# Fitting a nanobody to dihydroneopterin aldolase

Let's begin with a phenylalanine. It sits on a loop of our target, bacterial 7,8-dihydroneopterin aldolase, and side chains from both CDR1 and CDR3 of a nanobody gather around it. Every structure and binding outcome here is computed, and none has been checked by experiment.

The target: MSRVVLEGLEFHARHGVFESEAALGARFVVDAELHWAFAGIADDLAAAVNYAAVYASIREEVTGERHLLIEVLADRIARRLLREHGRLEAVTVRVHKPFAPLPGVFRDVYAELTLRAGE

The starting nanobody: EVQLVESGGGLVQPGGSLTLSCAASGFTDGIYIDAWYRQAPGKKRELVAGIFGESGASYDDSVKGRFTISRDNAKNSVYLQMNSLRAEDTAVYYCAREYLDPSLRVRKVWGQGTLVTVSS

Modelled complex:
Amino acid sequence: MSRVVLEGLEFHARHGVFESEAALGARFVVDAELHWAFAGIADDLAAAVNYAAVYASIREEVTGERHLLIEVLADRIARRLLREHGRLEAVTVRVHKPFAPLPGVFRDVYAELTLRAGE
Amino acid sequence: EVQLVESGGGLVQPGGSLTLSCAASGFTDGIYIDAWYRQAPGKKRELVAGIFGESGASYDDSVKGRFTISRDNAKNSVYLQMNSLRAEDTAVYYCAREYLDPSLRVRKVWGQGTLVTVSS
């Protein structure tokens, strides 16, 4: 199955359970894998999933309503993309919270969700 | 329960620098955020800086570029380096920790505060 990937989309947002997260915000990163069959399609913008529109929807979700859990944000993004883009067969969304409040040294924390059309 | 004790406050001239320390005693299991707040006379206590994990930091716009929050896990301590101090930075500075208790409720503990006065 073919895919188009938007990788490393950076935003400032306020997700998390703590007051200081809500007040100061932090960096969040989103990846989106758009799974749809494009082998043999016409060379026409109307034949493809509009990934500029996908980006705008992701930005709106990440920078809009605050959520306590990045799992919830990932779920909302995935469901919205499937709803808005009927050509998608599946979507994989990763929401990264590299400044997660864990008392240790780590590279990243993220939630990953894959939804198929009709789930 | 964790206890927080601030130190390092004092009188400093405009343009000067000061380092605040917050020693934590006790153990916090799980996730938590350490932060510095300040309260000027007659004003509400306001969030100045927060440290997420070991090195992730965020700042109120009024102090960006001048203040740096840091943590030393070996000493169980949090610091606020304050540079280019201005009269409007005069306040009592408070260290705070936000954490989840065993019932997954958000709790906050405060230090006693340390006074910073920026004056000629």

Numbering runs sequentially along each chain, with no antibody scheme, so our phenylalanine is target F18. Each mutant is compared with the parent, the best design so far, and its swaps, always in the binder, carry forward only if it scores higher.

## F52I and A57V

With F52I and A57V in CDR2, computed binding goes down. Residue 52 trades target E21 and F99 for L24 and P101, and residue 57 loses its faint contact with F99. Binder Y32 also loses its backbone hydrogen bond to target P101, which may be part of the cost.

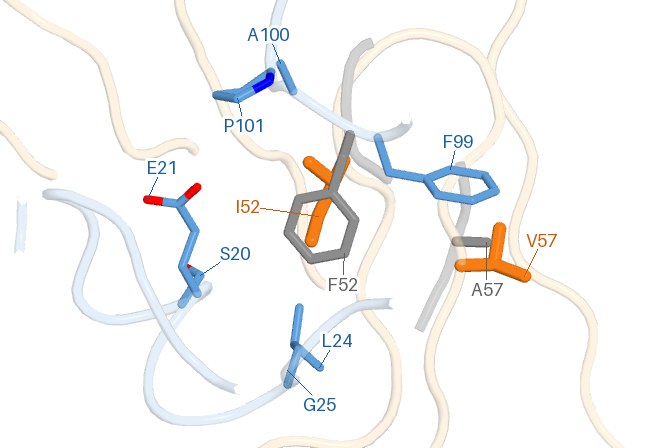
F52I and A57V, old side chains gray and new ones orange, with target E21, L24, F99 and P101 in blue. Each close-up shows one of several predicted models, with close polar atoms joined by dashes; the description keeps to bonds found in a majority of the models.

## G30S and G53F

The mutant carrying G30S in CDR1 and G53F in CDR2 is predicted to bind worse. Residue 30 still only brushes target P103, while the new ring grazes L102 and G104, apparently adding bulk without finding a seat.

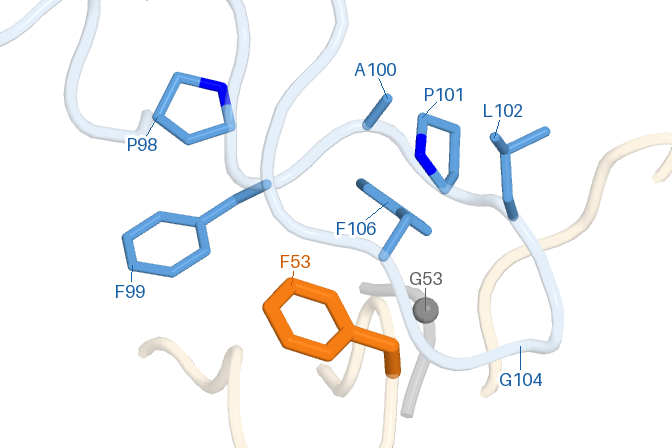
G53F beside target P101, L102 and G104.

## I31W and I33R

Now take I31W and I33R in CDR1: predicted binding is far weaker. In the parent, both isoleucines rest against target F18 and P101. The mutant cannot be placed reliably, so we can only infer that a large ring and a charge together suit this nonpolar patch poorly.

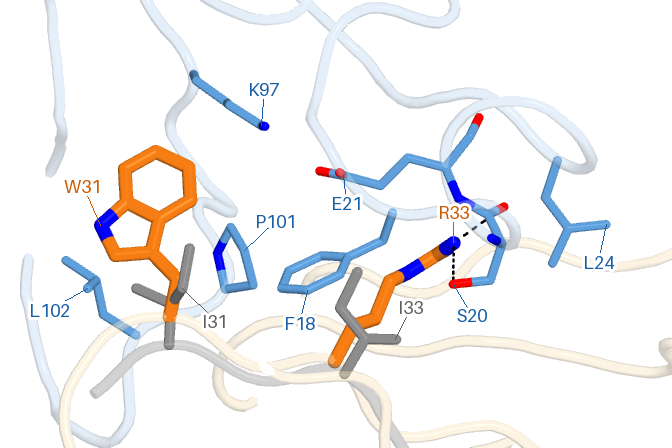
I31W and I33R with target F18, E21, P101 and L102.

## I33Y and Y59L

Pairing I33Y with Y59L in CDR2 scores far below the parent. I33 lies against target F18, E21 and P101, whereas Y59 hardly reaches L24. That makes position 33 the likelier culprit, though there is no dependable model of the new contacts.

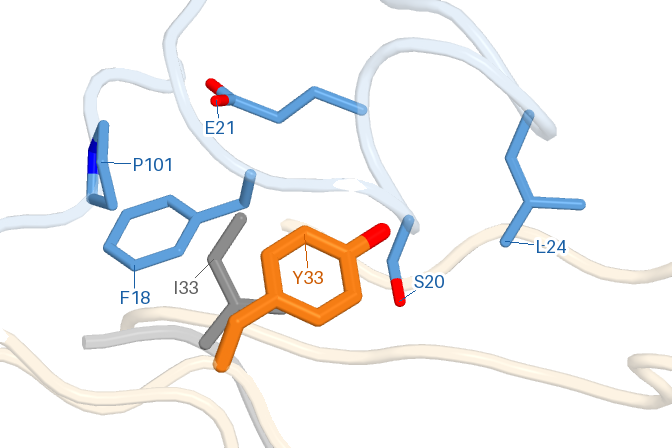
I33Y among target F18, E21 and P101.

## Y32P and S58G

Y32P in CDR1 and S58G in CDR2 are together expected to reduce affinity. Proline meets target F18 and P101, but it has no amide hydrogen, and the backbone bond to P101 disappears. Glycine gives up serine's hydrogen bond to target G25, and binder I31 comes away from F18 and P101.

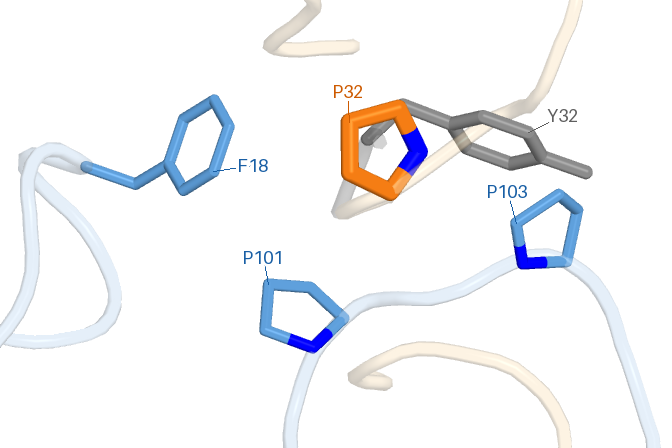
Y32P beside target F18, P101 and P103.

## I33F and Y99F

Computed binding falls sharply with I33F and the CDR3 swap Y99F. Residue 33 keeps target F18 and E21 but exchanges P101 for S20, while binder residue 99 skims F18 either way. Perhaps a ring cannot bridge the two target loops as isoleucine does.

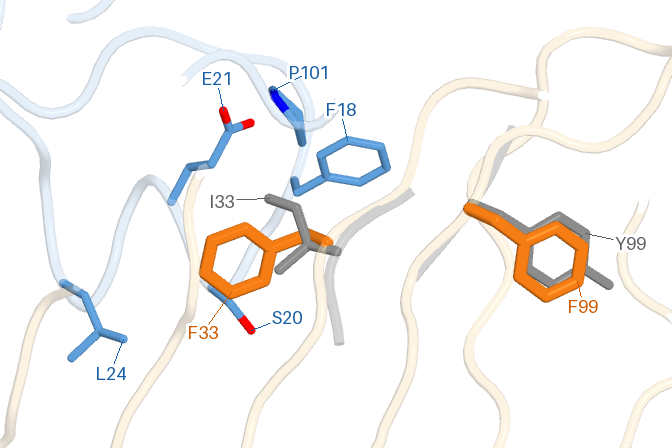
I33F and Y99F with target F18, S20, E21 and P101.

## G53L and G56W

Fill in two CDR2 glycines with G53L and G56W, and the nanobody is predicted to bind much worse. Both gain contacts: leucine reaches target P103, and tryptophan leans on F99 and bonds to its backbone. But binder Y32 loses target P101 and P103, and I33 loses E21, suggesting that the added bulk unsettles CDR1.

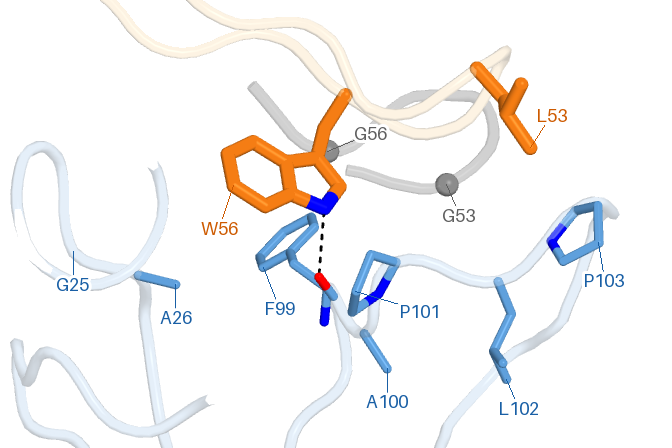
G53L and G56W near target F99, P101 and P103.

## Y59I and L100Y

Predicted binding is weaker for Y59I with L100Y. Position 59 stays on the fringe of target L24. In CDR3, leucine's contact with target F18 gives way to tyrosine's with V17, plausibly leaving our phenylalanine less well covered.

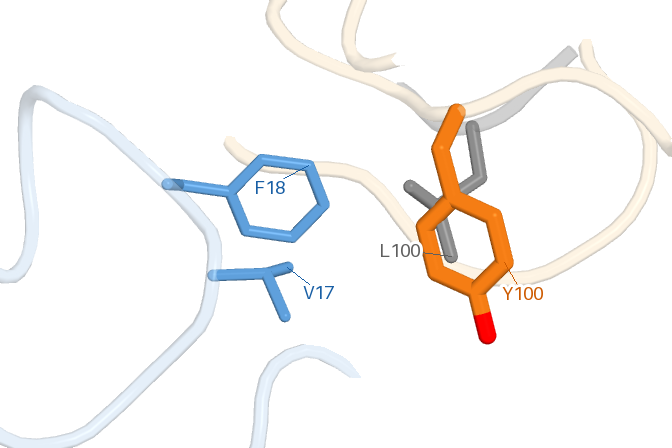
L100Y next to target V17 and F18.

## G53P and E54G

G53P with E54G scores below the parent. Proline turns glycine's light touch into packing along target P101, L102 and P103, while residue 54 stays marginal. Binder Y32 loses P103, however, so the new contacts may come at a neighbour's expense.

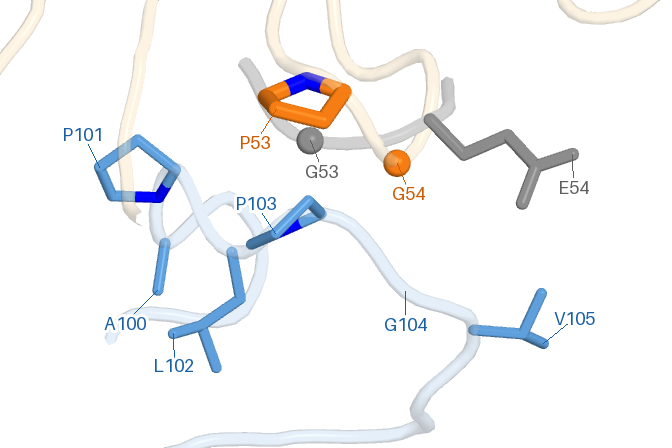
G53P and E54G along target P101, L102, P103 and G104.

## F52T and G53S

F52T and G53S leave computed binding about the same, so the parent stays. Threonine gives up the ring's packing with target E21 and F99, but bonds to the F99 backbone and meets P101, seemingly an even trade. Serine makes only glancing contacts.

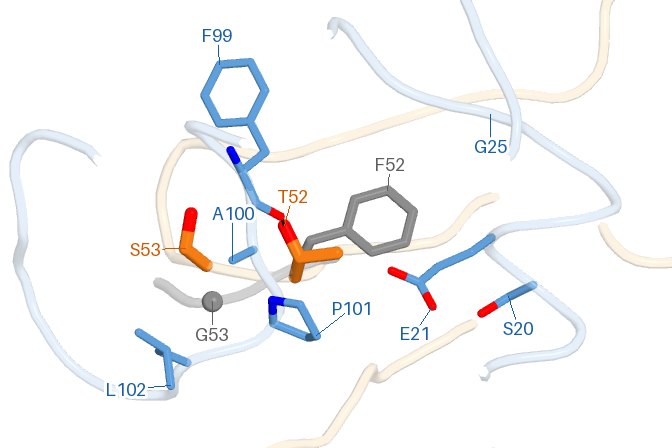
F52T and G53S with target E21, F99, P101 and L102.

## G30S and I31M

With G30S and I31M, the mutant is predicted to bind better and becomes the parent. Methionine keeps isoleucine's partners, target F18, P101 and L102, and serine remains peripheral. Binder E54 also settles against target G104. A flexible side chain may fit position 31 more snugly, but neither swap is tested alone.

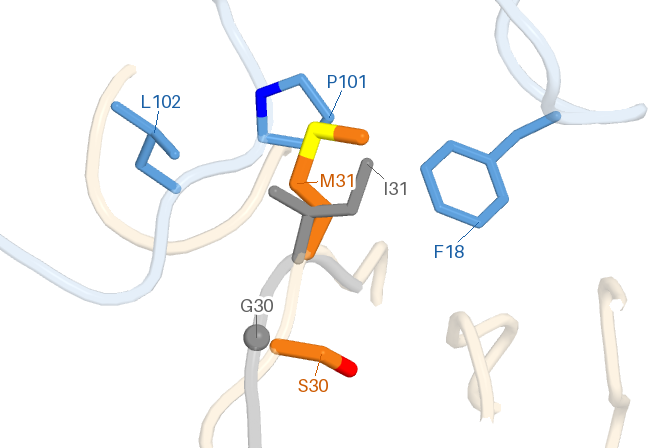
G30S and I31M near target F18, P101 and L102.

## G53Y and G56E

Computed binding drops with G53Y and G56E. Glutamate firms up the contact with target F99, but tyrosine merely skirts L102 and G104. Binder E54 loses its hold on G104, possibly through crowding.

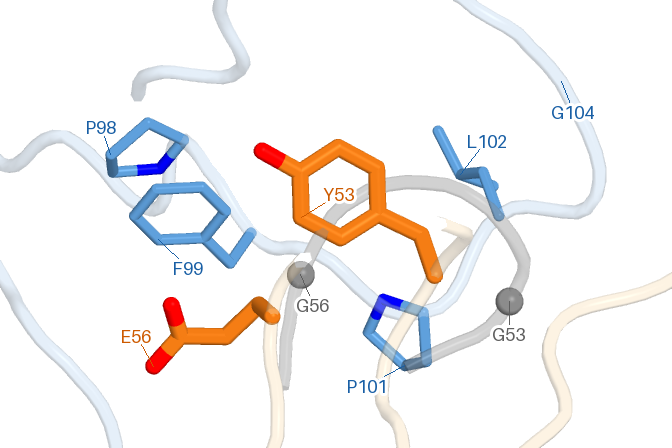
G53Y and G56E beside target F99, L102 and G104.

## I33Y and S58V

The combination of I33Y and S58V is expected to reduce affinity greatly. Tyrosine keeps target F18, S20 and E21 but loses P101, as phenylalanine does at this position. Valine retains target L24 without serine's bond to G25, and binder L100 slips off F18.

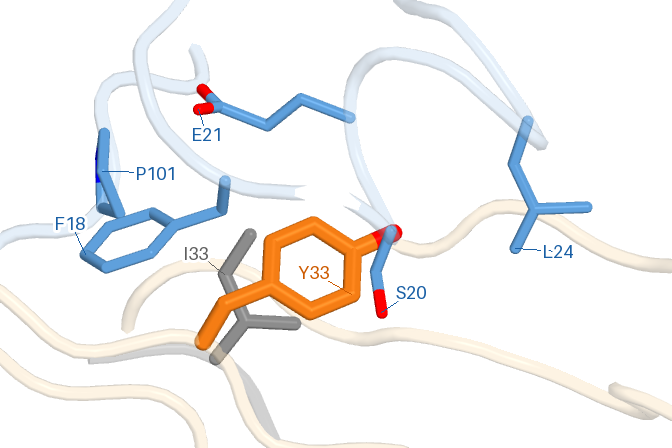
I33Y with target F18, S20, E21 and P101.

## F52T and E54K

Combine F52T with E54K and computed binding goes up, so both carry forward. Residue 52 lets go of target A26 and F99, keeping P101. Where glutamate rests on target G104, lysine lies along F99 and F106 and hydrogen-bonds to the backbones of P98, F106 and R107. Binder Y37 also gains a bond to target E19.

Why might lysine suit this spot? Its hydrocarbon stem can cover aromatic rings while its charged tip donates to carbonyl oxygens. Since F52T is neutral alongside G53S, lysine is the likelier contributor, though that remains an inference.

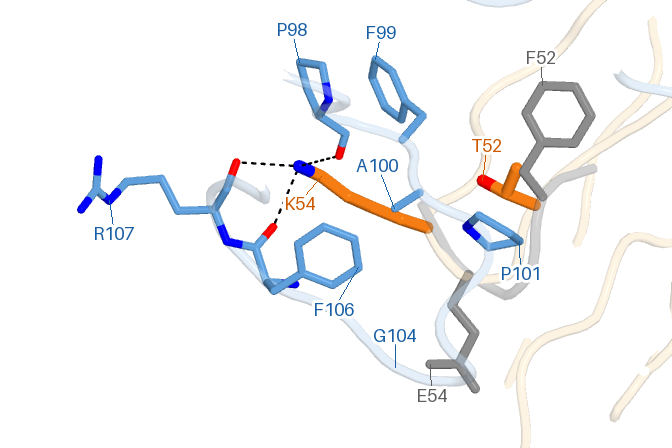
F52T and E54K among target P98, F99, P101, F106 and R107.

## G53F and S55G

Predicted binding is stronger with G53F and S55G, giving us a new parent. In place of glycine's faint contacts, the ring spreads across target P103, G104 and V105. Residue 55 still just brushes target F99, and binder E98 loses one hydrogen bond to S20.

Remember that G53F scores lower when paired with G30S in the starting design. The reshaped CDR2, perhaps including the flexible G55, may now let the ring settle.

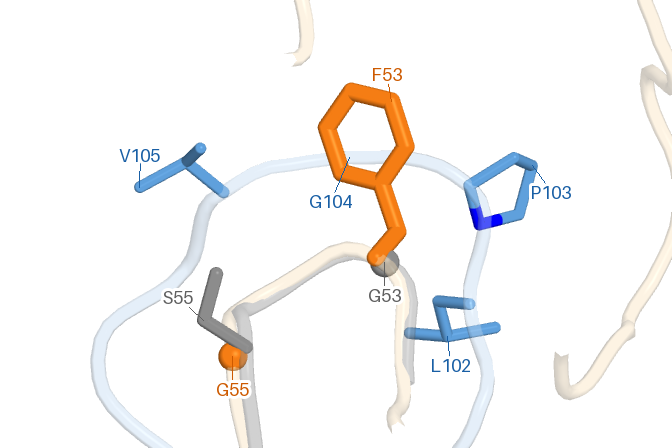
G53F and S55G by target P103, G104 and V105.

## D29F and F53Y

D29F in CDR1 with F53Y scores level with the parent and is not kept. Residue 29 hardly meets target P103 in either form. Tyrosine holds P103 and G104 but misses V105, while binder E98 regains its bond to S20.

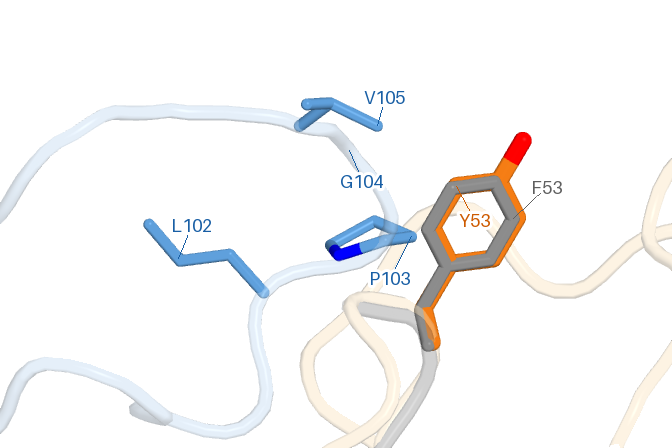
F53Y against target P103, G104 and V105.

## F53Q and L100I

F53Q plus L100I is predicted to bind worse. Isoleucine preserves the contact with target F18, but glutamine keeps only P103 of the ring's partners. A polar, flexible side chain probably covers this stretch less well.

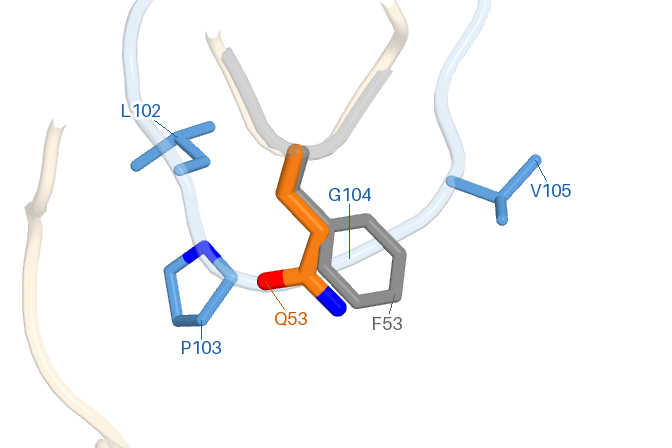
F53Q beside target P103, G104 and V105.

## T52I and V106K

With T52I and the CDR3 swap V106K, computed binding goes down. Isoleucine adds contact with target F99, while lysine replaces valine's packing against V17 and F18 with a bond to the V17 backbone. Binder K54 gains target V105 but loses its bond to R107. Either loss could matter.

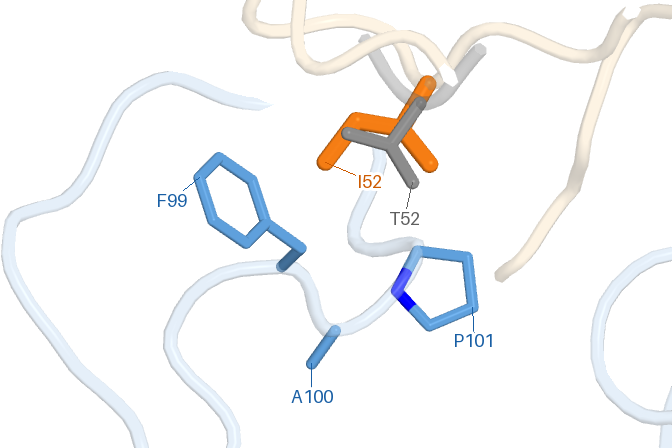
T52I with target F99, A100 and P101.

## What this target wants

The best design of the series carries G30S, I31M, F52T, G53F, E54K and S55G. Its interface is confidently modelled, and it is predicted to bind far better than the start.

Its sequence: EVQLVESGGGLVQPGGSLTLSCAASGFTDSMYIDAWYRQAPGKKRELVAGITFKGGASYDDSVKGRFTISRDNAKNSVYLQMNSLRAEDTAVYYCAREYLDPSLRVRKVWGQGTLVTVSS

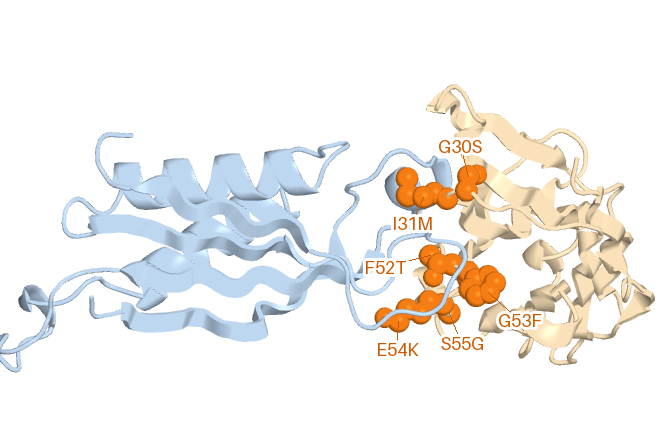
The whole final complex, target pale blue and binder pale orange, with side chains that differ from the start as orange spheres.

So what do the predictions favor? Around target F18, they favor aliphatic side chains: binder M31, I33, L100 and V106, with the first two also reaching P101. Next door, target E19 takes polar partners, a salt bridge from binder K108 and hydrogen bonds from Y37 and, at its backbone, E98. Framework L47 covers target S20 and L24.

In CDR2, the favored combination is a small threonine at 52, an aromatic ring at 53, a lysine at 54 that reaches the target backbone, and glycine at 55. The ring appears to need that setting, since mutants that carry it in the original loop score lower.

The predictions argue against a ring or arginine at binder position 33, where every such mutant scores far lower, and against bulk at 56, although all these swaps come paired with others. They also favor preserving the hydrogen bonds from binder Y32 and S58 to the backbones of target P101 and G25, even when giving them up brings new contacts elsewhere.